Scientist: A tryptophan on a helix, beside a short strand, marks this site on the Clostridium large-subunit ribosomal protein L7AE. The binder is a nanobody, numbered sequentially along its chain.

The target sequence is: MKDRFISFLGITKKAGKVIEGYNKCEEALKKNSCYLIIVSQETSSNTKEKFERISNNKNIPMIVAYTSKDLSYALGKEGLNIIGIKDKSMANRLLQLWNGS

The starting nanobody is: QVQLVESGGGLVQAGGSLRLSCAASGFTVSKYAMGWYRQAPGKQRELVAAISEEGSTDYGDSVKGRFTISRGNAKNTVYLQMNSLSVEDTAVYYCARLMKYWIDGEYRWVPSYWGQGTQVTVSS

Predicted structure:
């Protein structure tokens, strides 16, 4: 897999800058300690809408990206659907790769 | 569940025209900013066109004057009319639902949802 986004997500995890899971990510959004939310494609509509509402209100970008399997493989952890990025520059780099700019 | 399905891609001769469609489900297309992106082989995905909730449009420099984004609200569909096509327009074209965020001192479009893409190939 030559996906630069996924590769950099792995680097971000190694740097200790990834928040994993529904509850931790919700808390991080509410405390403004997160700069990007990534939600898997198969996350329920209710959960996507909830995180979309919170992230929009907080001006924290949210993307719907990849399967849970792809995210879990990249991060070496099973069952991941919701991921937060707690470093601003790494979040900006991930967004740059996501937008293709 | 939000879904975006692109269609209308194909093979077209240089100088020709093509219209892409993006059928949206799970949301009302007029309530969100929408956009088209493209990715040529070996290149990064780039913004082609965006249309705001209010109808304001934004275009990539290389397509200004040739491409037109619009939406058919009754059909819940976003369109990209592509005229005067050249080989450099060959790419996979993706529909996206967009949100604008304040990032590093400027407002930037962030595609929250992507479609699967449709191939456009322009032959000389």
């Amino acid at each position: 897999m030559k996906d630069r986004f996924i590769s950099f997500l792995g680097i971000t995890k190694k740097a200790g800058k990834v928040i994993e899971g529904y509850n931790k990510c919700e808390e991080a959004l509410k405390k403004n300690s997160c700069y990007l939310i990534i939600v898997s494609q198969e996350t329920s509509s209710n959960t996507k809408e909830k995180f979309e509402r919170i992230s929009n209100n907080k001006n924290i970008p949210m993307i719907v990206a990849y399967t849970s399997k792809d995210l879990s493989y990249a991060l070496g952890k099973e069952g991941l659907n919701i991921i937060g990025i707690k470093d601003k520059s790494m979040a900006n780099r991930l967004l740059q790769l996501w937008n293709g700019s | 569940q939000v879904q975006l399905v692109e269609s209308g891609g194909g093979l077209v001769q240089a100088g020709g025209s093509l219209r892409l469609s993006c059928a949206a489900s799970g949301f009302t297309v007029s309530k969100y900013a929408m956009g088209w992106y493209r990715q040529a082989p070996g290149k990064q995905r780039e913004l082609v066109a965006a249309i705001s909730e209010e109808g304001s449009t934004d275009y990539g420099d290389s397509v200004k004057g040739r491409f037109t984004i619009s939406r058919g609200n009754a059909k819940n569909t976003v369109y990209l009319q592509m005229n005067s096509l050249s080989v450099e327009d060959t790419a996979v074209y993706y529909c996206a639902r967009l949100m604008k965020y304040w990032i590093d001192g400027e407002y930037r479009w962030v595609p929250s949802y992507w479609g699967q893409g449709t191939q456009v190939t322009v032959s000389s």

How do they meet?

Colleague: The structures and binding effects we discuss all come from computation, not measurement. The nanobody's CDR3 runs along the target from N59 to V64 and reaches that tryptophan, W98. Binder framework residue W114 also rests on W98, and binder R97 forms a salt bridge with target E52.

Scientist: In CDR3, Y101 lies against target N59 and P61, and the W102 backbone hydrogen-bonds to N59. What does Y101V+W102R do?

Colleague: It is predicted to improve binding and becomes the running best. Both positions keep their contacts, while binder M99 gains packing on target M62 and binder D104 a salt bridge to target K88. The loop may settle better, though this mutant cannot separate the two mutations.

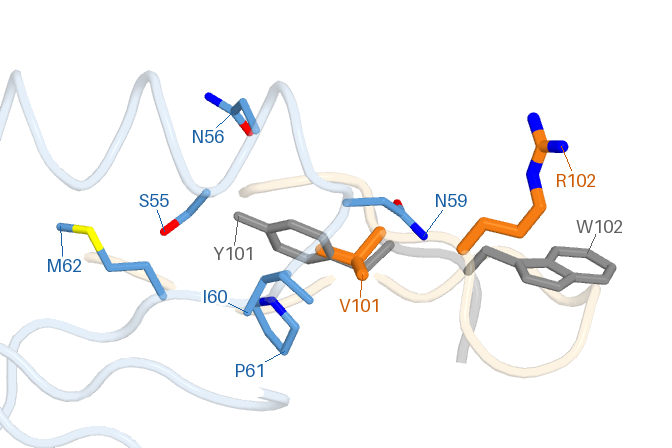
Y101V+W102R near target N59 and P61, with old side chains gray, new ones orange and target residues blue. Here and below, any dashes link polar atoms that lie close in one sampled model; the text follows the consensus of the predictions, so the two can differ.

Scientist: Binder Y113 rests on target V64. What about adding Y113L?

Colleague: Predicted binding is improved, so it joins the running best. Leucine still covers V64, binder Y32 gains packing and a hydrogen bond with target E52, and binder Q39 bonds to the target G100 backbone. Binder Q44, V110 and S112 give up contacts with target G100, P61 and M62, respectively. The smaller side chain may let Y32 approach.

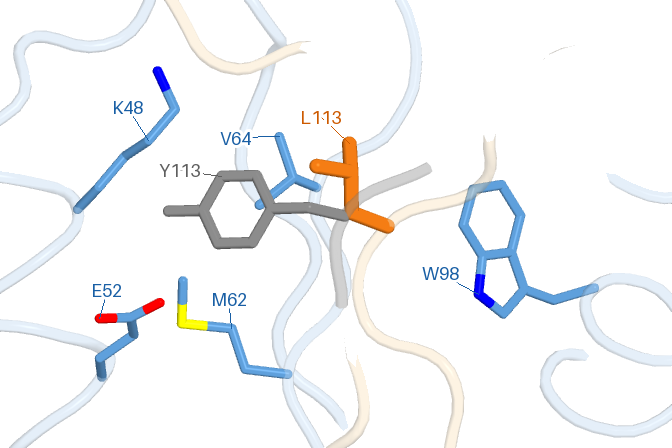
Y113L with target K48, E52 and V64.

Scientist: Binder S112 pairs backbone to backbone with target V64. How does S112R fare?

Colleague: It is predicted to destabilize the complex greatly, and no reliable pose emerges. A long side chain may be hard to fit here with the present neighbors.

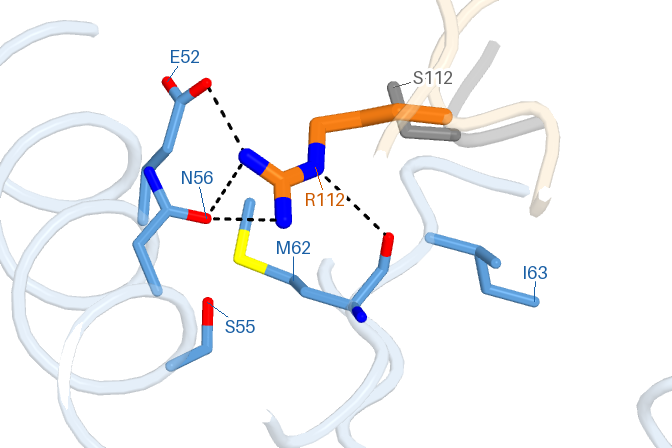
S112R with target E52, N56 and M62.

Scientist: Binder M99 nestles among target S55, N56, P61 and M62. And M99Y?

Colleague: Predicted binding is sharply reduced. The nanobody sits differently, with the tyrosine against target A65, Y66 and W98. The rigid ring probably cannot occupy the space that flexible methionine does.

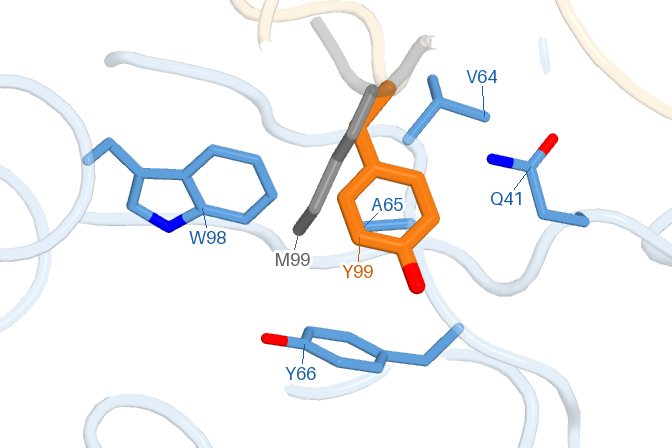
M99Y near target A65, Y66 and W98, with the old binder overlaid on the new pose.

Scientist: Binder P111 touches target N99, and its backbone hydrogen-bonds to W98. What happens with P111Y?

Colleague: It is predicted to impair binding severely, leaving the nanobody's placement uncertain. Proline restricts the backbone and may hold it ready for W98.

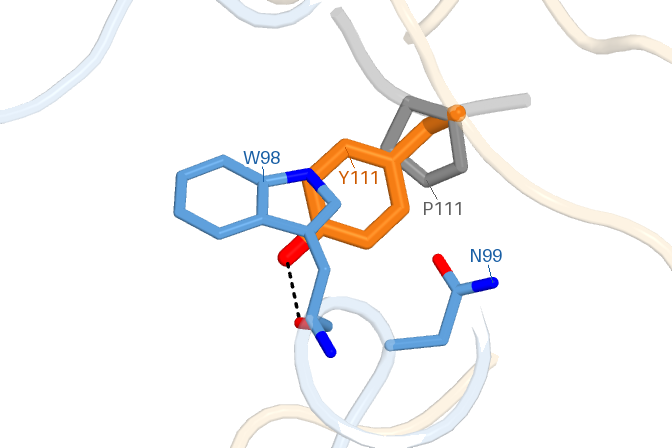
P111Y beside target W98 and N99.

Scientist: Back at binder S112, the backbone partner of target V64, what does S112L do?

Colleague: Predicted binding is far below the running best, with no dependable structure to inspect. Leucine's bulk could crowd the paired backbones.

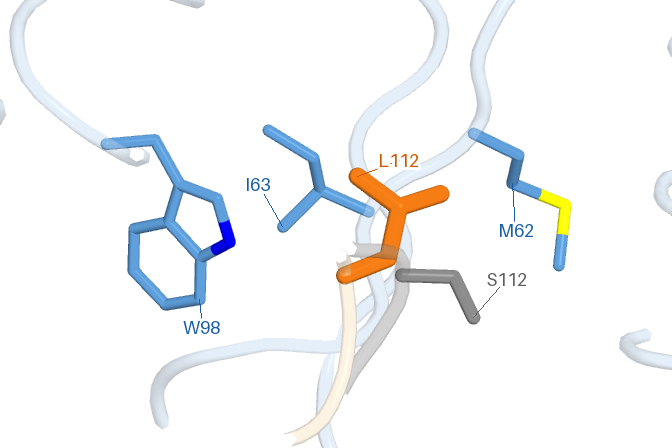
S112L with target M62, I63 and W98.

Scientist: And P111R, replacing the proline that meets target W98 and N99?

Colleague: It is predicted to destabilize the complex strongly, again without a settled pose. Two very different replacements fare alike, which suggests that losing proline's shape is the problem.

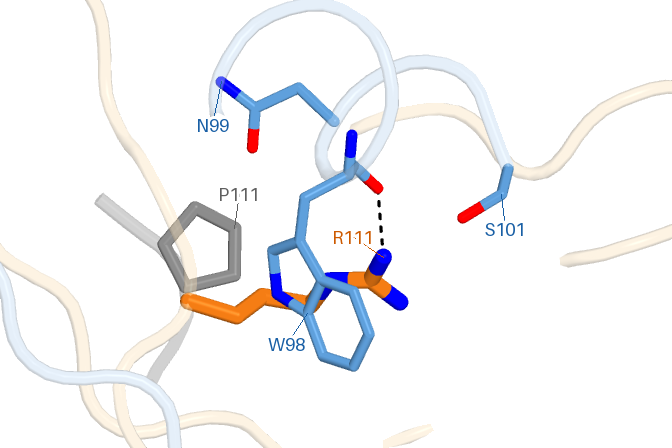
P111R with target W98, N99 and S101.

Scientist: Binder V110 only grazes target P61 and L95. What about V110Y?

Colleague: Predicted binding is greatly reduced. Tyrosine does lie against both residues, so the contacts don't explain the loss. More contact need not mean a better fit.

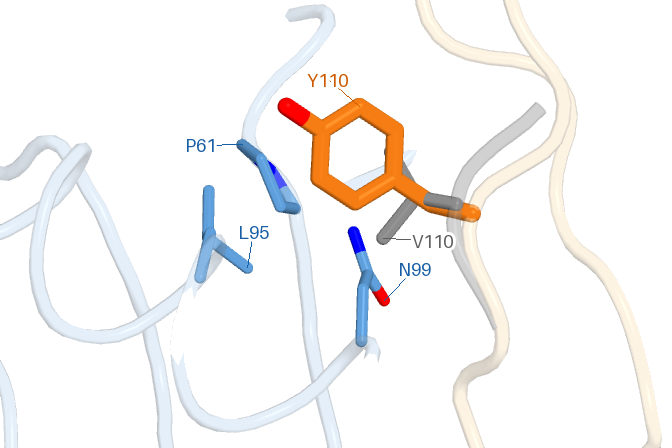
V110Y with target P61, L95 and N99.

Scientist: What does M99Q do, where methionine touches target S55, N56, P61 and M62?

Colleague: It is predicted to stabilize the complex and enters the running best. Glutamine stays against P61 and hydrogen-bonds to target N56 and the backbone of I60 and M62. It has about methionine's reach, but its amide donates and accepts hydrogen bonds, probably satisfying polar groups that methionine merely covers.

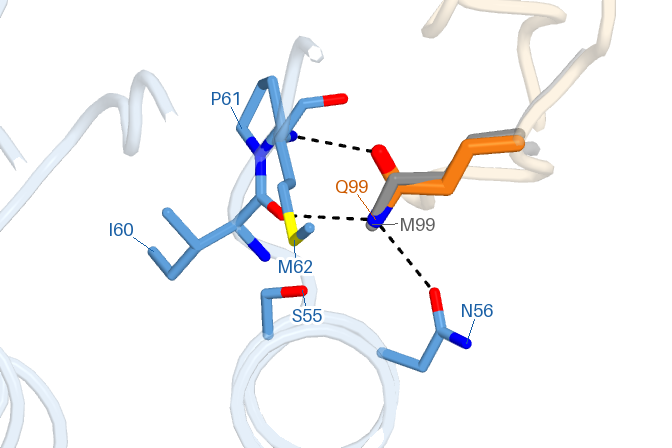
M99Q among target N56, I60, P61 and M62.

Scientist: With Q99 in place, binder S112 still pairs with target V64. How does S112R fare in this setting?

Colleague: It is predicted to impair binding. Arginine keeps the pairing, forms a salt bridge with target E52, hydrogen-bonds to S55, N56 and the M62 backbone, and touches I63. But binder Y32 loses E52 and binder V2 loses V64, so arginine may displace more than it repays.

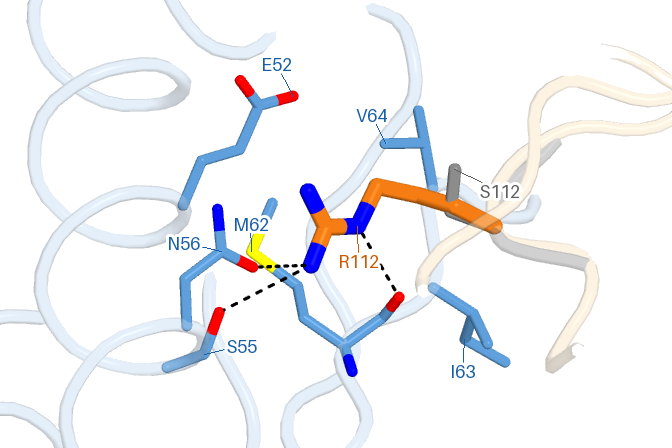
S112R with target E52, S55, N56 and V64.

Scientist: Binder L113 sits on target V64. What about the reversion L113Y?

Colleague: Predicted binding is reduced, so leucine stays. Tyrosine still covers V64 and the earlier contacts of binder Q44, V110 and S112 return, but binder V2 and Y32 lose target V64 and E52. That supports the idea that leucine leaves them room.

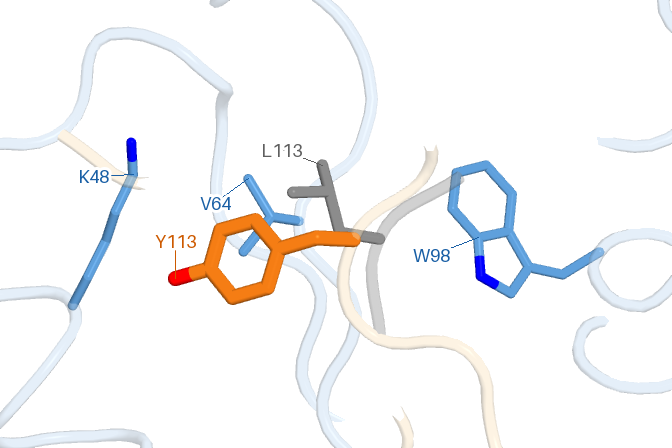
L113Y with target K48, V64 and W98.

Scientist: Binder Y107 has no lasting contact with the target. And Y107L?

Colleague: Predicted binding is essentially unchanged, and the running best stands. Leucine also stays clear of the target, which probably explains it. Binder R45 gains a hydrogen bond to the target S101 backbone without evident benefit.

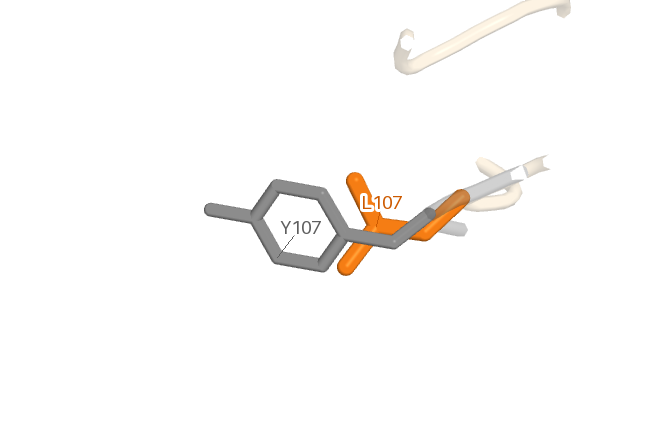
Y107L, with no target residue near enough to draw.

Scientist: Binder R102 hydrogen-bonds to target N59 through its backbone. What does R102Y do?

Colleague: It leaves predicted binding about the same, so arginine stays. The bond persists, plausibly because tyrosine offers the same backbone.

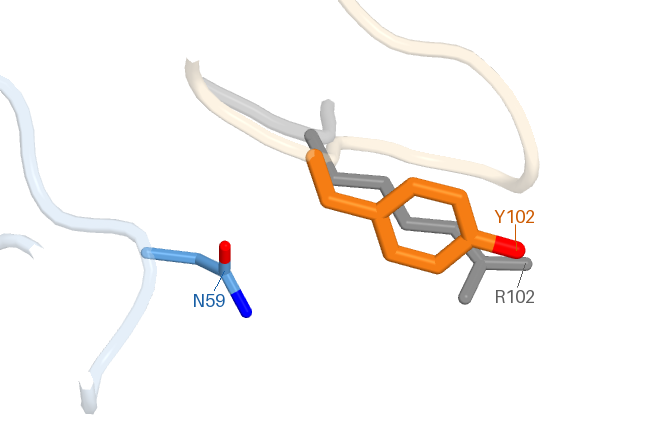
R102Y beside target N59.

Scientist: Binder Q99 bonds to target N56, I60 and M62, and binder S112 to target V64. What about Q99M+S112I?

Colleague: The pair is predicted to impair binding greatly. Methionine lies against target E52, without glutamine's hydrogen bonds. Isoleucine keeps the pairing and touches target M62, but binder V2 loses V64 and binder Y32 its bond to E52. Losing the amide probably contributes, though the blame cannot be divided.

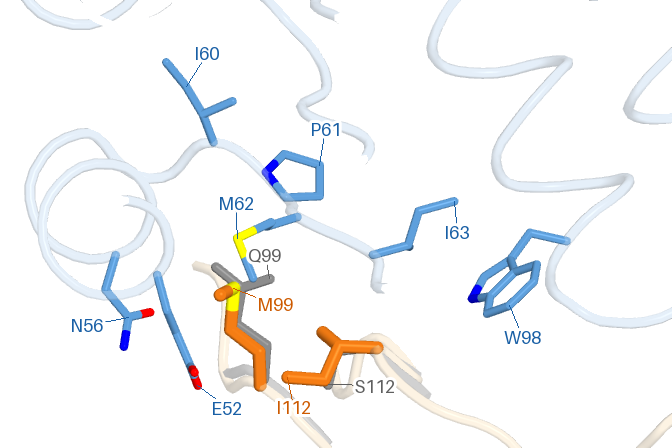
Q99M+S112I with target E52, N56, I60 and M62.

Scientist: And R102F, at the position whose backbone meets target N59?

Colleague: Predicted binding is sharply reduced, and the nanobody cannot be placed with confidence. Tyrosine differs only by a hydroxyl and is tolerated, and the contacts don't explain that gap.

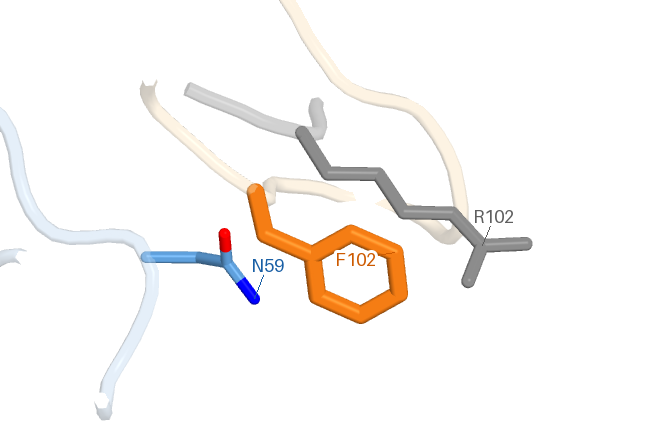
R102F near target N59, with the mutant overlaid on the earlier design's pose.

Scientist: Binder S112 and L113 both meet target V64, by backbone and side chain respectively. What does S112R+L113Y do?

Colleague: Predicted binding is about level with the running best, which is kept. Arginine again engages target E52, S55, N56 and M62, while tyrosine covers V64 and hydrogen-bonds to E52. Binder Q1 and V110 gain target K48 and P61, perhaps helping offset contacts lost by binder V2 and Y32. Each mutation alone is predicted to impair binding, so their effects do not simply add.

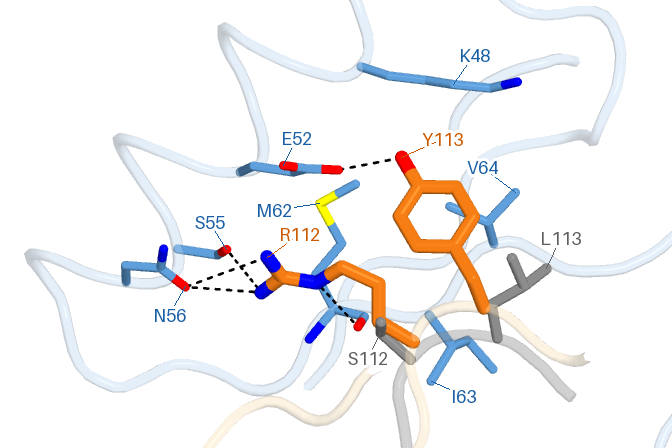
S112R+L113Y with target K48, E52, N56 and V64.

Scientist: Binder V101 lies against target N59 and P61. How does V101Y fare?

Colleague: It is predicted to destabilize the complex. Tyrosine touches the same residues, so the contacts give no clear reason, though compact valine may fit more easily. This reversion does isolate a predicted benefit from valine.

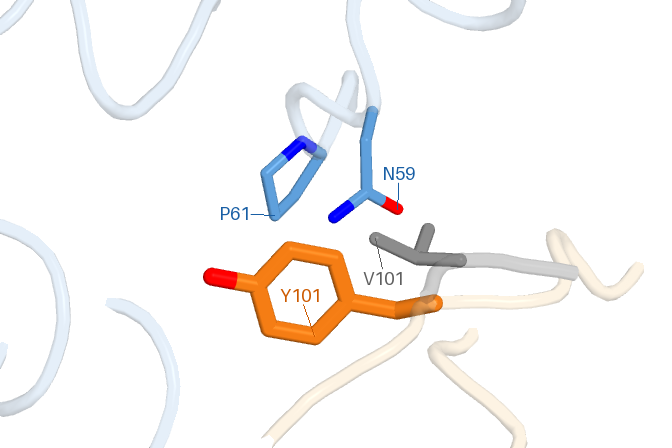
V101Y against target N59 and P61.

Scientist: Binder K31 in CDR1 makes no persistent contact, while binder S112 pairs with target V64. What about K31D+S112R?

Colleague: Predicted binding is greatly reduced. Aspartate stays off the target, arginine bridges to target E52, and binder V2 and Y32 lose their packing on V64 and E52. The drop exceeds that of S112R alone, suggesting an indirect cost from the charge reversal.

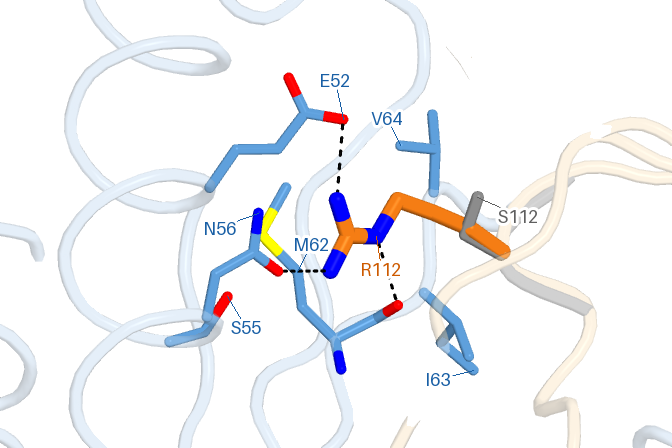
The S112R mutation of K31D+S112R, with target E52, N56, M62 and V64.

Scientist: Binder I103 has no consistent target partner. What does I103L do?

Colleague: Predicted binding is practically unchanged, and the mutation is not kept. Leucine only brushes target N59, probably too lightly to matter.

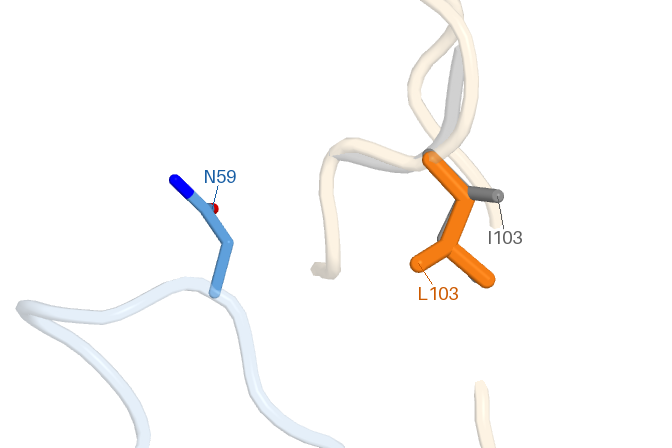
I103L near target N59.

Scientist: Which design is best overall?

Colleague: The one carrying M99Q+Y101V+W102R+Y113L. Its predicted binding is far better than the starting nanobody's, and its interface is modelled with confidence.

Its sequence is: QVQLVESGGGLVQAGGSLRLSCAASGFTVSKYAMGWYRQAPGKQRELVAAISEEGSTDYGDSVKGRFTISRGNAKNTVYLQMNSLSVEDTAVYYCARLQKVRIDGEYRWVPSLWGQGTQVTVSS

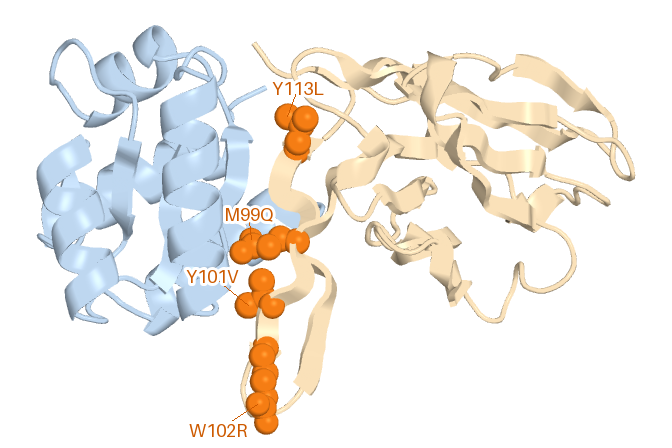
The final complex, with the target pale blue, the binder pale orange and the side chains of M99Q+Y101V+W102R+Y113L as orange spheres.

Scientist: So what does this target want from a binder?

Colleague: The predictions favor a CDR3 whose backbone hydrogen-bonds to target N59, W98 and V64, from binder positions 102, 111 and 112. They favor glutamine at 99 for target N56 and the nearby backbone, compact valine at 101 against target P61, proline at 111, small serine at 112 and leucine at 113 on V64. Around that core, binder Y32 and R97 hold target E52, while binder V2 and W114 cover target V64 and W98.

They disfavor tyrosine at binder 99, 101 or 110, phenylalanine at 102, and replacing P111. Larger residues at 112 or 113 are also disfavored, except for S112R+L113Y together, which only breaks even. Positions 103 and 107 accept leucine without gain. Above all, the predictions favor side chains that fit without costing other binder residues their contacts.